# Reading a minibinder's interface with a Rhizobium HTH HARE-type domain

A tryptophan on one of its helices is the most distinctive residue of this site on an HTH HARE-type domain-containing protein from Rhizobium. Around it lie basic side chains, loops and another helix bearing leucines and a methionine. The binder has 90 residues and three helices. All structures here are computed, and each verdict reflects a predicted interface score, not a measured affinity.

Target sequence: MTSNIAESLKTLLNQLYEERDKTKAQLDSLEKAISDMEGTYSELLSLTVSPVVEKVDKPKKITLRVKGKVRINPSKEKVAKIVRQMLEDSDKPLSRSEIYKSLDRQGIKIWGKDPEMVLSTMLWRAGPELGIENKKGVGYILKGKDYGILS

Starting binder: NERREKFYRAARLLIKMMPNFYEFIAKIDDPEEIKAQIKSFGEFMDEGDEYLVELAGDDEELEELLEEYRELREEYERLMFERLEEVEEQ

Predicted complex (target, then binder):
């Protein structure tokens, strides 16, 4: 007589237990990840707090070689400022590839295994403060600038 | 030598941090929190890169290892952005 209500409550209770067990497993996994990261962070701090005695005072010279030379990217802030100016001067959105090529023509080399991804990461990190946005399906724009056609 | 040993120890620890950051980010379901963690990762890895550059000096072998560190960082950043996109499209 009360079986439908009792069966519904039992089903709900079992679902709540399963949800609790899943949440507990997720919490245990996070706690392990935090503990591992804290241990690694502590080791890194011990290295960086005791700086290298043989510190080099000059920036390393970069030559364009395939191997055996340290490449130094420009700062993300410098890149973002230059890209802002490009977008101010442009009458249309610019793709990542167009921005990369324009920087390269200006002598601003962005190094990496995937340099265009490195560029987009720089713009993602430093661009928003300068009003730079990447609109999906459109490209890079300045926030608030009218381009006439946006998809 | 002592400079080389410091480089190896620092690089190994920084590289070990990469999967730990990613595993943590992979469990986050809030896109704004994922963004914050990706930014923290970038700032931390930038400081690590500066330290490794200083230690590498003109040592060709260390320069090659620094490039390997940078390539691994690029790959983990790609994975982190893929996670962000996955969460944002839910």
């Amino acid at each position: 007589m009360t079986s439908n209500i009792a069966e519904s409550l039992k089903t709900l209770l079992n679902q709540l237990y399963e949800e609790r067990d899943k949440t507990k497993a997720q919490l245990d996994s996070l706690e392990k990840a935090i503990s591992d990261m804290e241990g690694t962070y502590s080791e890194l701090l011990s290295l960086t707090v005791s700086p290298v005695v043989e510190k080099v005072d000059k920036p390393k010279k970069i030559t364009l070689r395939v191997k055996g030379k340290v490449r130094i990217n420009p700062s993300k802030e410098k890149v973002a400022k230059i890209v802002r100016q490009m977008l101010e001067d442009s009458d249309k959105p610019l793709s990542r590839s167009e921005i990369y090529k324009s920087l390269d023509r200006q002598g601003i080399k962005i190094w990496g295994k995937d340099p265009e991804m490195v560029l987009s990461t720089m713009l993602w990190r430093a661009g928003p403060e300068l009003g730079i946005e990447n609109k999906k399906g459109v490209g890079y724009i300045l926030k608030g600038k009218d381009y006439g056609i946006l998809s | 030598n002592e400079r080389r040993e410091k480089f190896y120890r620092a690089a190994r620890l920084l590289i070990k941090m990469m999967p730990n950051f990613y595993e943590f980010i992979a469990k986050i379901d809030d896109p704004e929190e994922i963004k914050a963690q990706i930014k923290s990762f970038g700032e931390f890895m930038d400081e690590g890169d500066e330290y490794l550059v200083e230690l590498a000096g003109d040592d060709e072998e260390l320069e090659e290892l620094l490039e390997e560190y940078r390539e691994l960082r690029e790959e983990y950043e790609r994975l982190m952005f893929e996670r962000l996109e996955e969460v944002e499209e839910q």

Every substitution is in the binder. Each design is built on, and compared with, the best one so far, called the incumbent.

1. What happens with lysine 39 to glutamine in helix 2 and glutamate 77 to isoleucine in helix 3? The design comes out far behind in the prediction. In the incumbent, Lys39 lies against the target's Trp124, while Glu77 grazes its Met117 and Thr121. The variant cannot be placed reliably, and either substitution could be responsible.

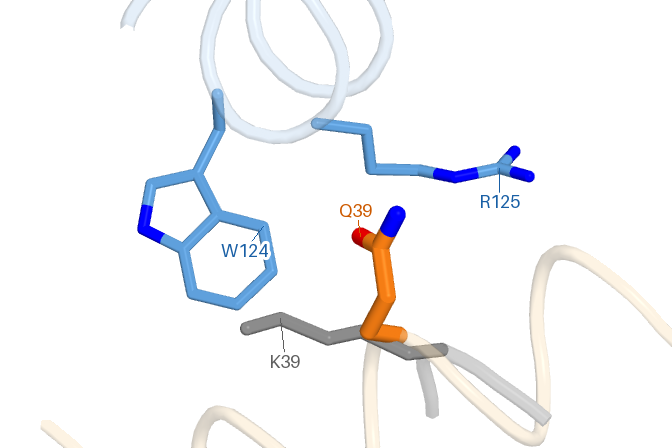
Lysine 39 to glutamine near the target's Trp124 and Arg125, with the old side chain gray, the new one orange and target residues blue. The close-ups each come from a single predicted structure, whose polar contacts are dashed; a bond that most other predictions lack is treated as absent in the text.

2. How do glutamate 64 to asparagine and glutamate 67 to serine, both in helix 3, fare? They are predicted to destabilize the complex greatly, leaving no trustworthy pose. Glu64 has no lasting target contact, but Glu67 forms a salt bridge with the target's Arg71. Losing that charge pair is a plausible cause, though it is not tested separately.

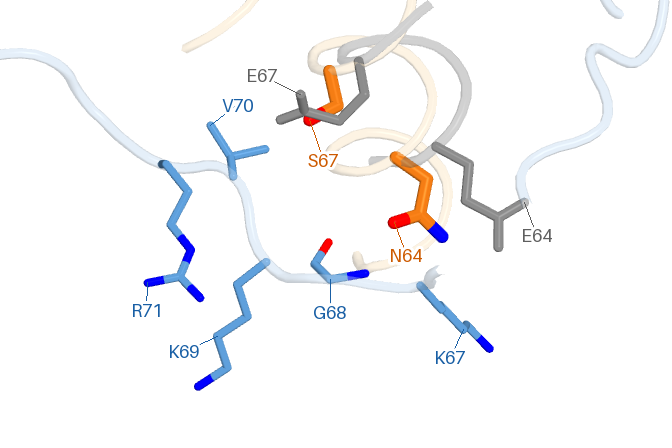
Glutamate 67 to serine and glutamate 64 to asparagine beside the target's Lys67 through Arg71.

3. What follows from methionine 17 to phenylalanine in helix 1 and glutamate 63 to isoleucine in helix 3? Predicted binding is stronger, and this design becomes the incumbent. Phe17 keeps methionine's contacts with the target's Met37 and Thr40. Ile63 still meets the target's Lys69 and Val70, but gives up Gly68 and a hydrogen bond to the Lys69 backbone. Binder Asp46 also loses its salt bridge to target Lys76. Better nonpolar packing at either position may outweigh these losses.

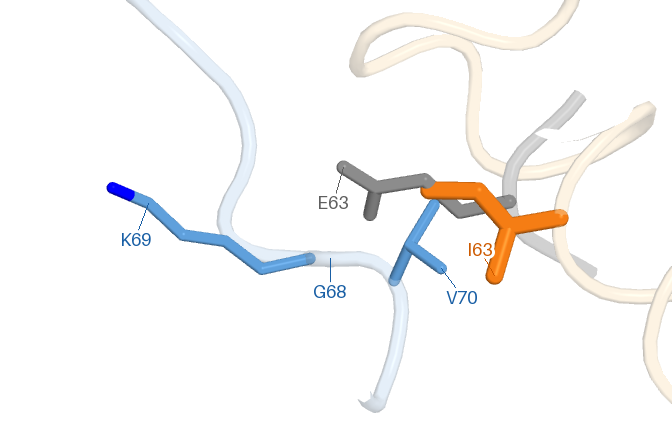
Glutamate 63 to isoleucine beside the target's Gly68, Lys69 and Val70.

4. What does glutamate 74 to valine, in helix 3, do? The design is predicted to bind worse. Glu74 nestles against the target's Gly112, Lys113, Met117 and Val118 and hydrogen-bonds to the backbone of Lys113 and Asp114. Valine retains only Met117. A few contacts appear elsewhere, but they apparently cannot replace a carboxylate that holds the loop's backbone.

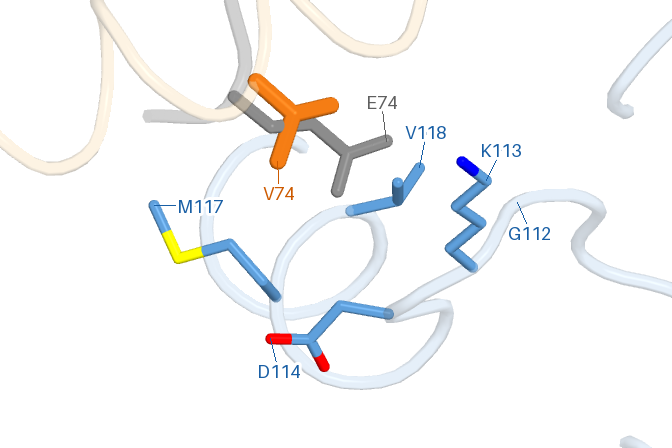
Glutamate 74 to valine among the target's Gly112, Lys113, Asp114, Met117 and Val118.

5. How does glutamate 74 to aspartate compare? It is far inferior by the score, with no dependable placement on the target. Aspartate keeps the charge but is one methylene shorter. It may fall short of the Lys113 and Asp114 backbone, stranding a charge beside nonpolar target residues, which could explain why it fares worse than valine.

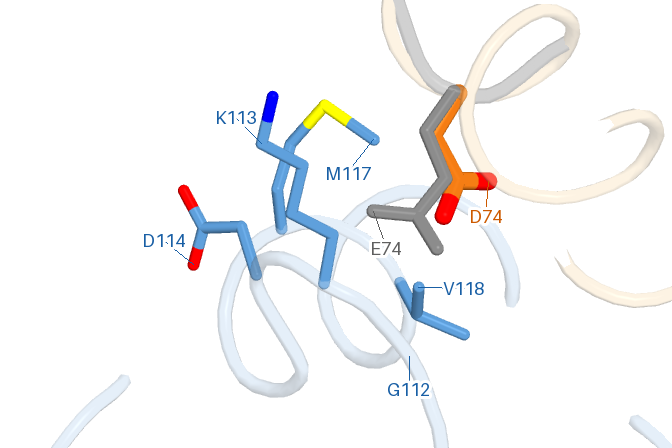
Glutamate 74 to aspartate, laid onto the earlier design's pose, near the target's Lys113, Asp114, Met117 and Val118.

6. What comes of asparagine 1 to serine at the chain's start, alanine 10 to isoleucine in helix 1 and phenylalanine 81 to methionine in helix 3? The design comes out behind in the prediction. Position 1 stays clear of the target, and Ile10 packs against target Leu44 and Leu47, which alanine only brushes. Met81 keeps the target's Trp124 but loses Thr121, while binder Tyr51 and Arg78 also lose packing. The aromatic ring may be missed, although no substitution is isolated.

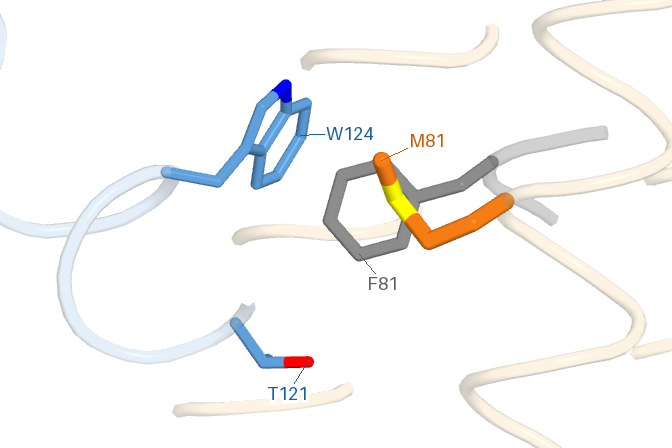
Phenylalanine 81 to methionine beside the target's Thr121 and Trp124.

7. What is the effect of leucine 13 to arginine, glutamate 54 to glycine and glutamate 67 to arginine, one in each helix? Predicted binding is much weaker, and the pose is uncertain. Leu13 rests on the target's Thr40 and Glu43, Glu54 has no steady partner, and Glu67 now only skims target Arg71. Arginine could crowd the first site or repel Arg71, and glycine could loosen helix 2.

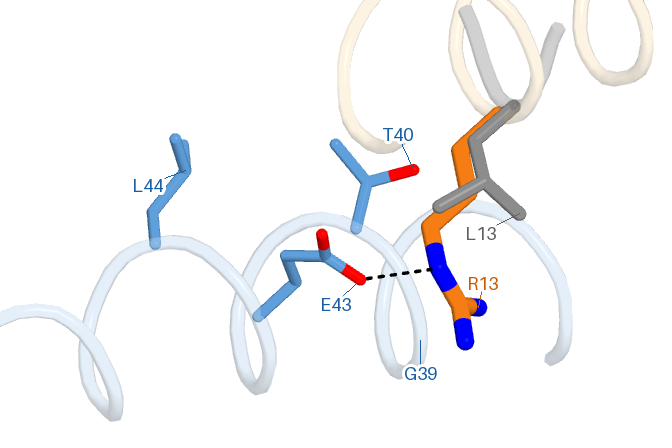
Leucine 13 to arginine near the target's Thr40, Glu43 and Leu44.

8. Where does lysine 27 to asparagine, in helix 1, leave the design? It is about level in the prediction, so the incumbent stays. Lysine's hydrogen bond to the target's Ser29 gives way to glancing contact with Gln26 and Ser29, with small packing changes elsewhere. That bond seems to contribute little.

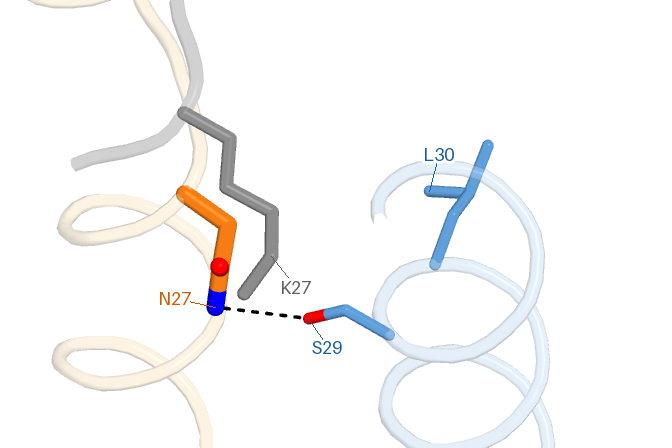
Lysine 27 to asparagine near the target's Ser29 and Leu30.

9. How does the complex respond to leucine 55 to glutamate in helix 2 and leucine 84 to phenylalanine in helix 3? The pair is predicted to destabilize it severely. Phe84 packs against the target's Trp124 more fully than leucine, and binder Asp46 regains target Lys76. However, Glu55 abandons leucine's contact with target Val52, and the binder moves. Putting a charge at a nonpolar contact may be costly, or the larger ring may force the move.

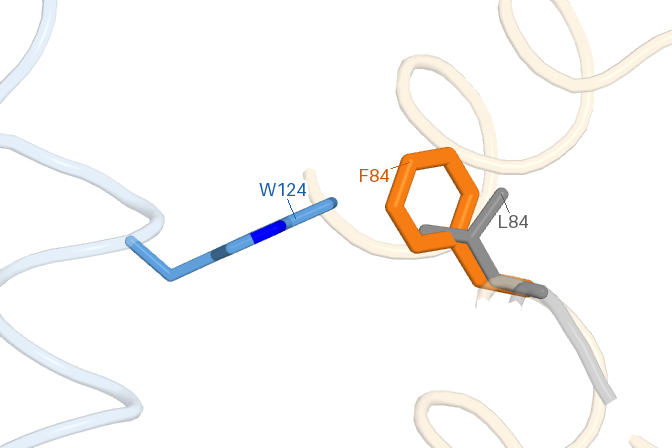
Leucine 84 to phenylalanine beside the target's Trp124.

10. What about glutamate 74 to tyrosine with phenylalanine 81 to leucine, both in helix 3? The design is predicted to bind far worse and finds no convincing pose. It replaces both the carboxylate that bonds to the target's Lys113 and Asp114 backbone and the ring covering its Thr121 and Trp124. The other variants at 74 suggest that losing glutamate could suffice, but leucine may contribute.

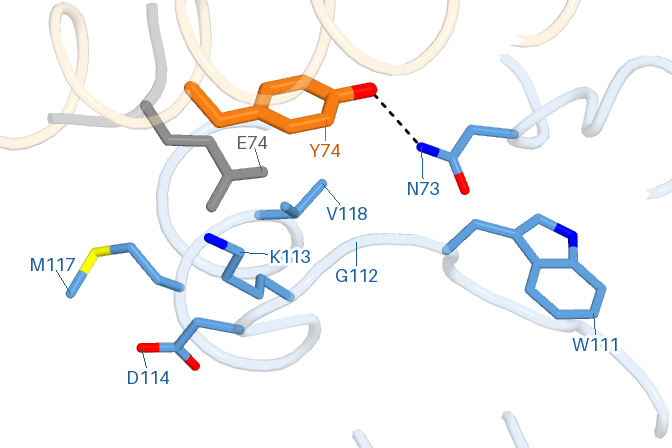
Glutamate 74 to tyrosine near the target's Trp111, Gly112, Lys113, Asp114, Met117 and Val118.

11. What results from glutamate 60 to alanine and leucine 66 to alanine in helix 3? The design is inferior by the score. Glu60 only brushes the target's Lys67, whereas Leu66 packs against its Val70, and neither alanine holds a contact. The binder shifts and gains some polar interactions, but the lost nonpolar cover on Val70 may matter more.

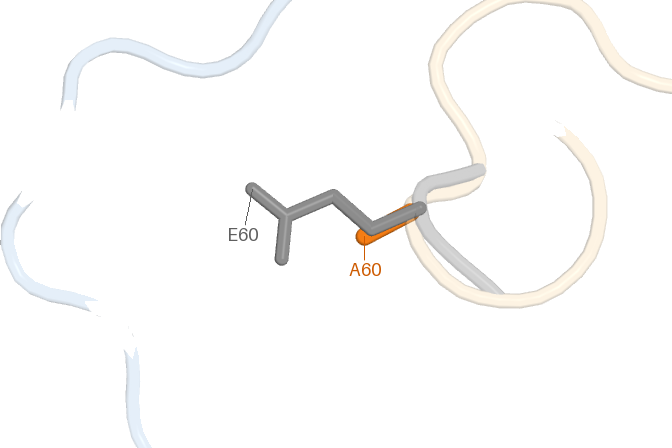
Glutamate 60 to alanine, with the old binder laid onto the new pose and no target residue near enough to draw.

12. How do phenylalanine 44 to isoleucine and tyrosine 51 to lysine, both in helix 2, turn out? The design comes out ahead in the prediction and becomes the incumbent. Phe44's contact with the target's Leu44 disappears. Tyr51 packs against target Leu47 and Thr48 and bonds to the Leu47 backbone, whereas Lys51 merely grazes Thr48. These thinner contacts do not explain the gain.

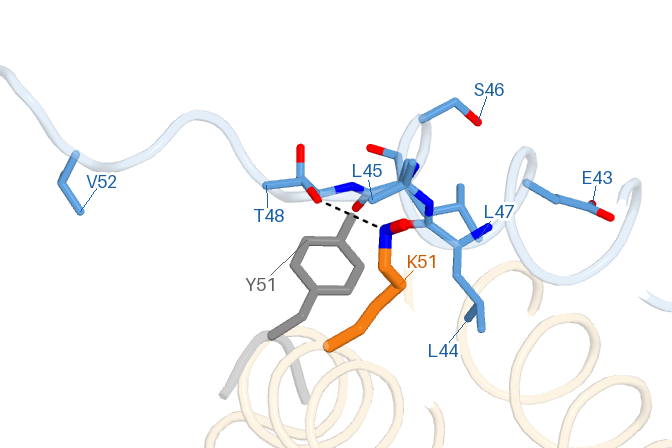
Tyrosine 51 to lysine near the target's Leu44, Leu47, Thr48 and Val52.

13. What happens when alanine 10 to isoleucine and phenylalanine 17 to methionine, in helix 1, join glutamate 74 to valine? Predicted binding is far weaker. Position 10 loses its light touch on the target's Leu44 and Leu47, and position 17 leaves its Met37. Val74 meets target Met117 and Val118 but forfeits the backbone hydrogen bonds. As the pose changes, binder Lys35 and Lys39 leave target Trp124, and binder Glu43 loses target Arg125. The damage spans all three helices and has no single demonstrable cause.

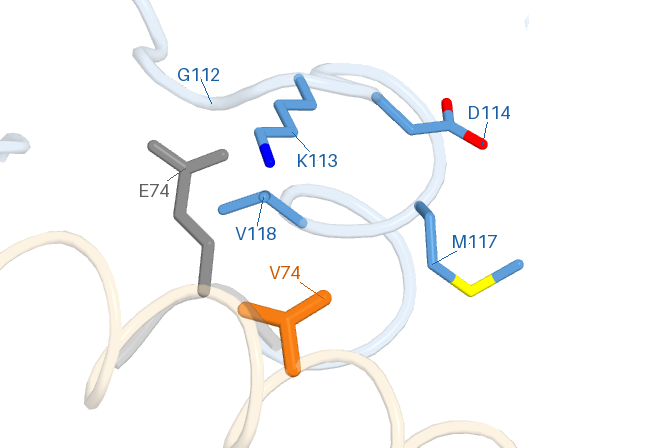
Glutamate 74 to valine beside the target's Gly112, Lys113, Asp114, Met117 and Val118.

14. What does glutamate 71 to aspartate, in helix 3, bring? It is predicted to stabilize the complex and is carried forward. Both side chains lie against the target's Lys113, but the binder settles differently: its Val53 reaches target Ile72, and its Glu67 forms a salt bridge with target Arg71. The shorter acid may permit a closer fit along that loop.

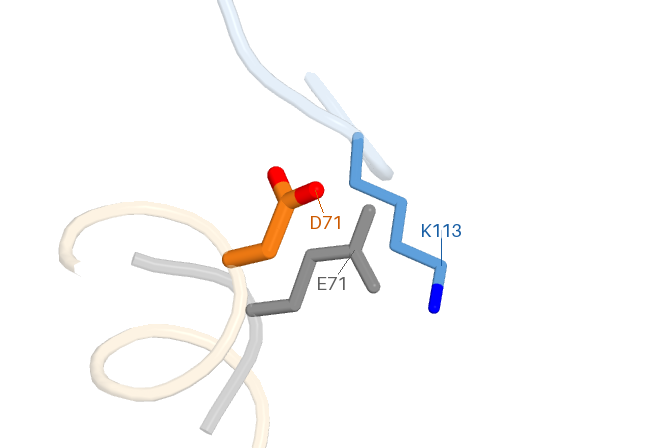
Glutamate 71 to aspartate beside the target's Lys113.

15. How does arginine 70 to serine, in helix 3, fare? The design falls far behind in the prediction. Arg70 donates a hydrogen bond to the backbone of the target's Arg71, while serine makes no lasting contact. The pose shifts and binder Leu66 leaves target Val70, though helix 1 gains bonds to target Gln26 and Asp36. Arginine's reach probably helps pin the loop.

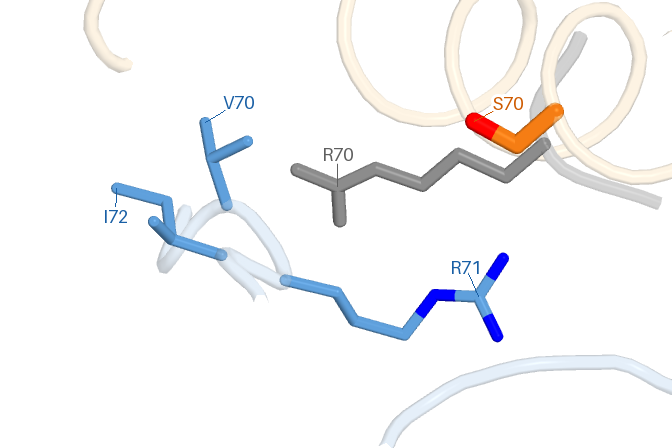
Arginine 70 to serine near the target's Val70, Arg71 and Ile72.

16. What follows from lysine 27 to isoleucine in helix 1, with glutamate 67 to isoleucine and phenylalanine 81 to tyrosine in helix 3? The design is predicted to bind much worse, and its placement is unreliable. Lys27 has no steady partner in the incumbent. Isoleucine cannot keep Glu67's salt bridge to target Arg71, and tyrosine adds a hydroxyl to the ring that lies on target Thr121 and Trp124. Either could hurt.

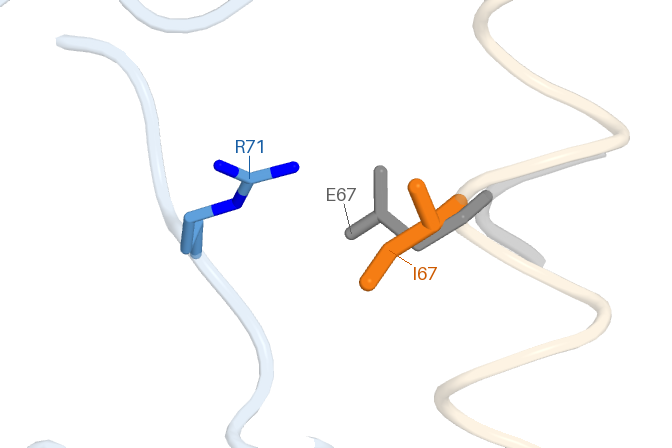
Glutamate 67 to isoleucine, laid onto the earlier design's pose, near the target's Arg71.

17. What comes of lysine 6 to glutamine, lysine 39 to histidine and isoleucine 63 to valine, one in each helix? The design is superior by the score and takes over as incumbent. In a shifted pose, Gln6 hydrogen-bonds to the target's Thr48 backbone, where lysine has no stable contact. His39 keeps target Trp124 and adds Arg125, perhaps helped by carrying less positive charge. Val63 retains target Gly68 and Val70 but releases Lys69. The credit cannot be divided among the three.

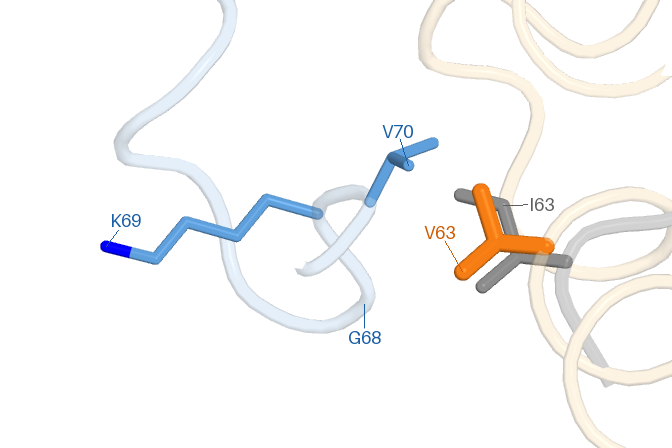
Isoleucine 63 to valine beside the target's Gly68, Lys69 and Val70.

18. What is the effect of arginine 73 to tryptophan in helix 3? Predicted binding is weaker. Arg73 sits near the target's Arg125, so the substitution removes a pairing of like charges. Yet tryptophan scarcely reaches Arg125, the binder moves, and its Asp71 loses target Lys113. The bulky ring may disturb the fit more than removing the charge helps.

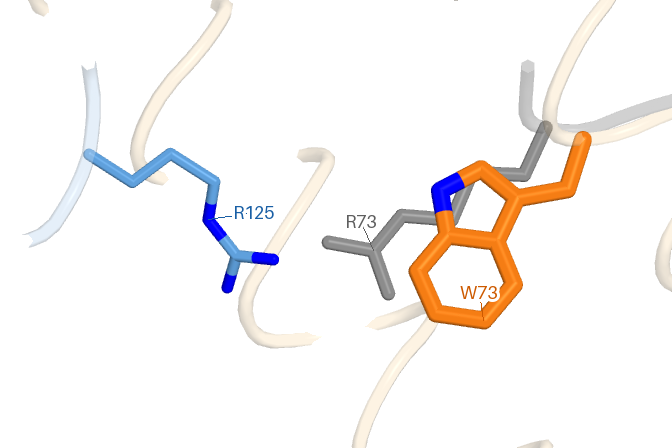
Arginine 73 to tryptophan near the target's Arg125.

Design 17 is the best overall, far ahead of the start in the prediction and with a confidently modelled interface. It differs from the start at Gln6, Phe17, His39, Ile44, Lys51, Val63 and Asp71.

Final binder: NERREQFYRAARLLIKFMPNFYEFIAKIDDPEEIKAQIHSFGEIMDEGDEKLVELAGDDEELVELLEEYRDLREEYERLMFERLEEVEEQ

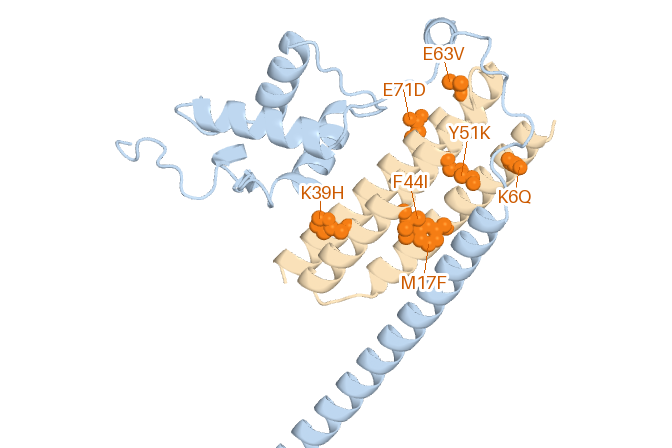
The whole final complex, with the target pale blue, the binder pale orange and side chains that differ from the start as orange spheres.

The predictions favor a binder that holds the backbone of the target's loops. Single substitutions support Glu74, reaching target Lys113 and Asp114, and Arg70, reaching target Arg71. They also favor aspartate over glutamate at 71. Every design that replaces Glu67, the partner of target Arg71, fares badly, though always with other changes.

Around the target's Trp124, the best model places binder Lys35, Ile38, His39 and Phe81, while binder Glu43 and Asp46 pair with target Lys76 and Arg125. Nonpolar Val53, Val63 and Leu66 cover target Val70, and binder Phe17, Phe21 and Ile44 meet target Met37. Evidence for these positions comes from combined substitutions or contacts alone.

The predictions argue against shortening Glu74 or Arg70, making position 74 nonpolar and putting tryptophan at 73. More tentatively, they discourage replacing Phe81, trimming Leu66 or introducing charge at 13 or 55.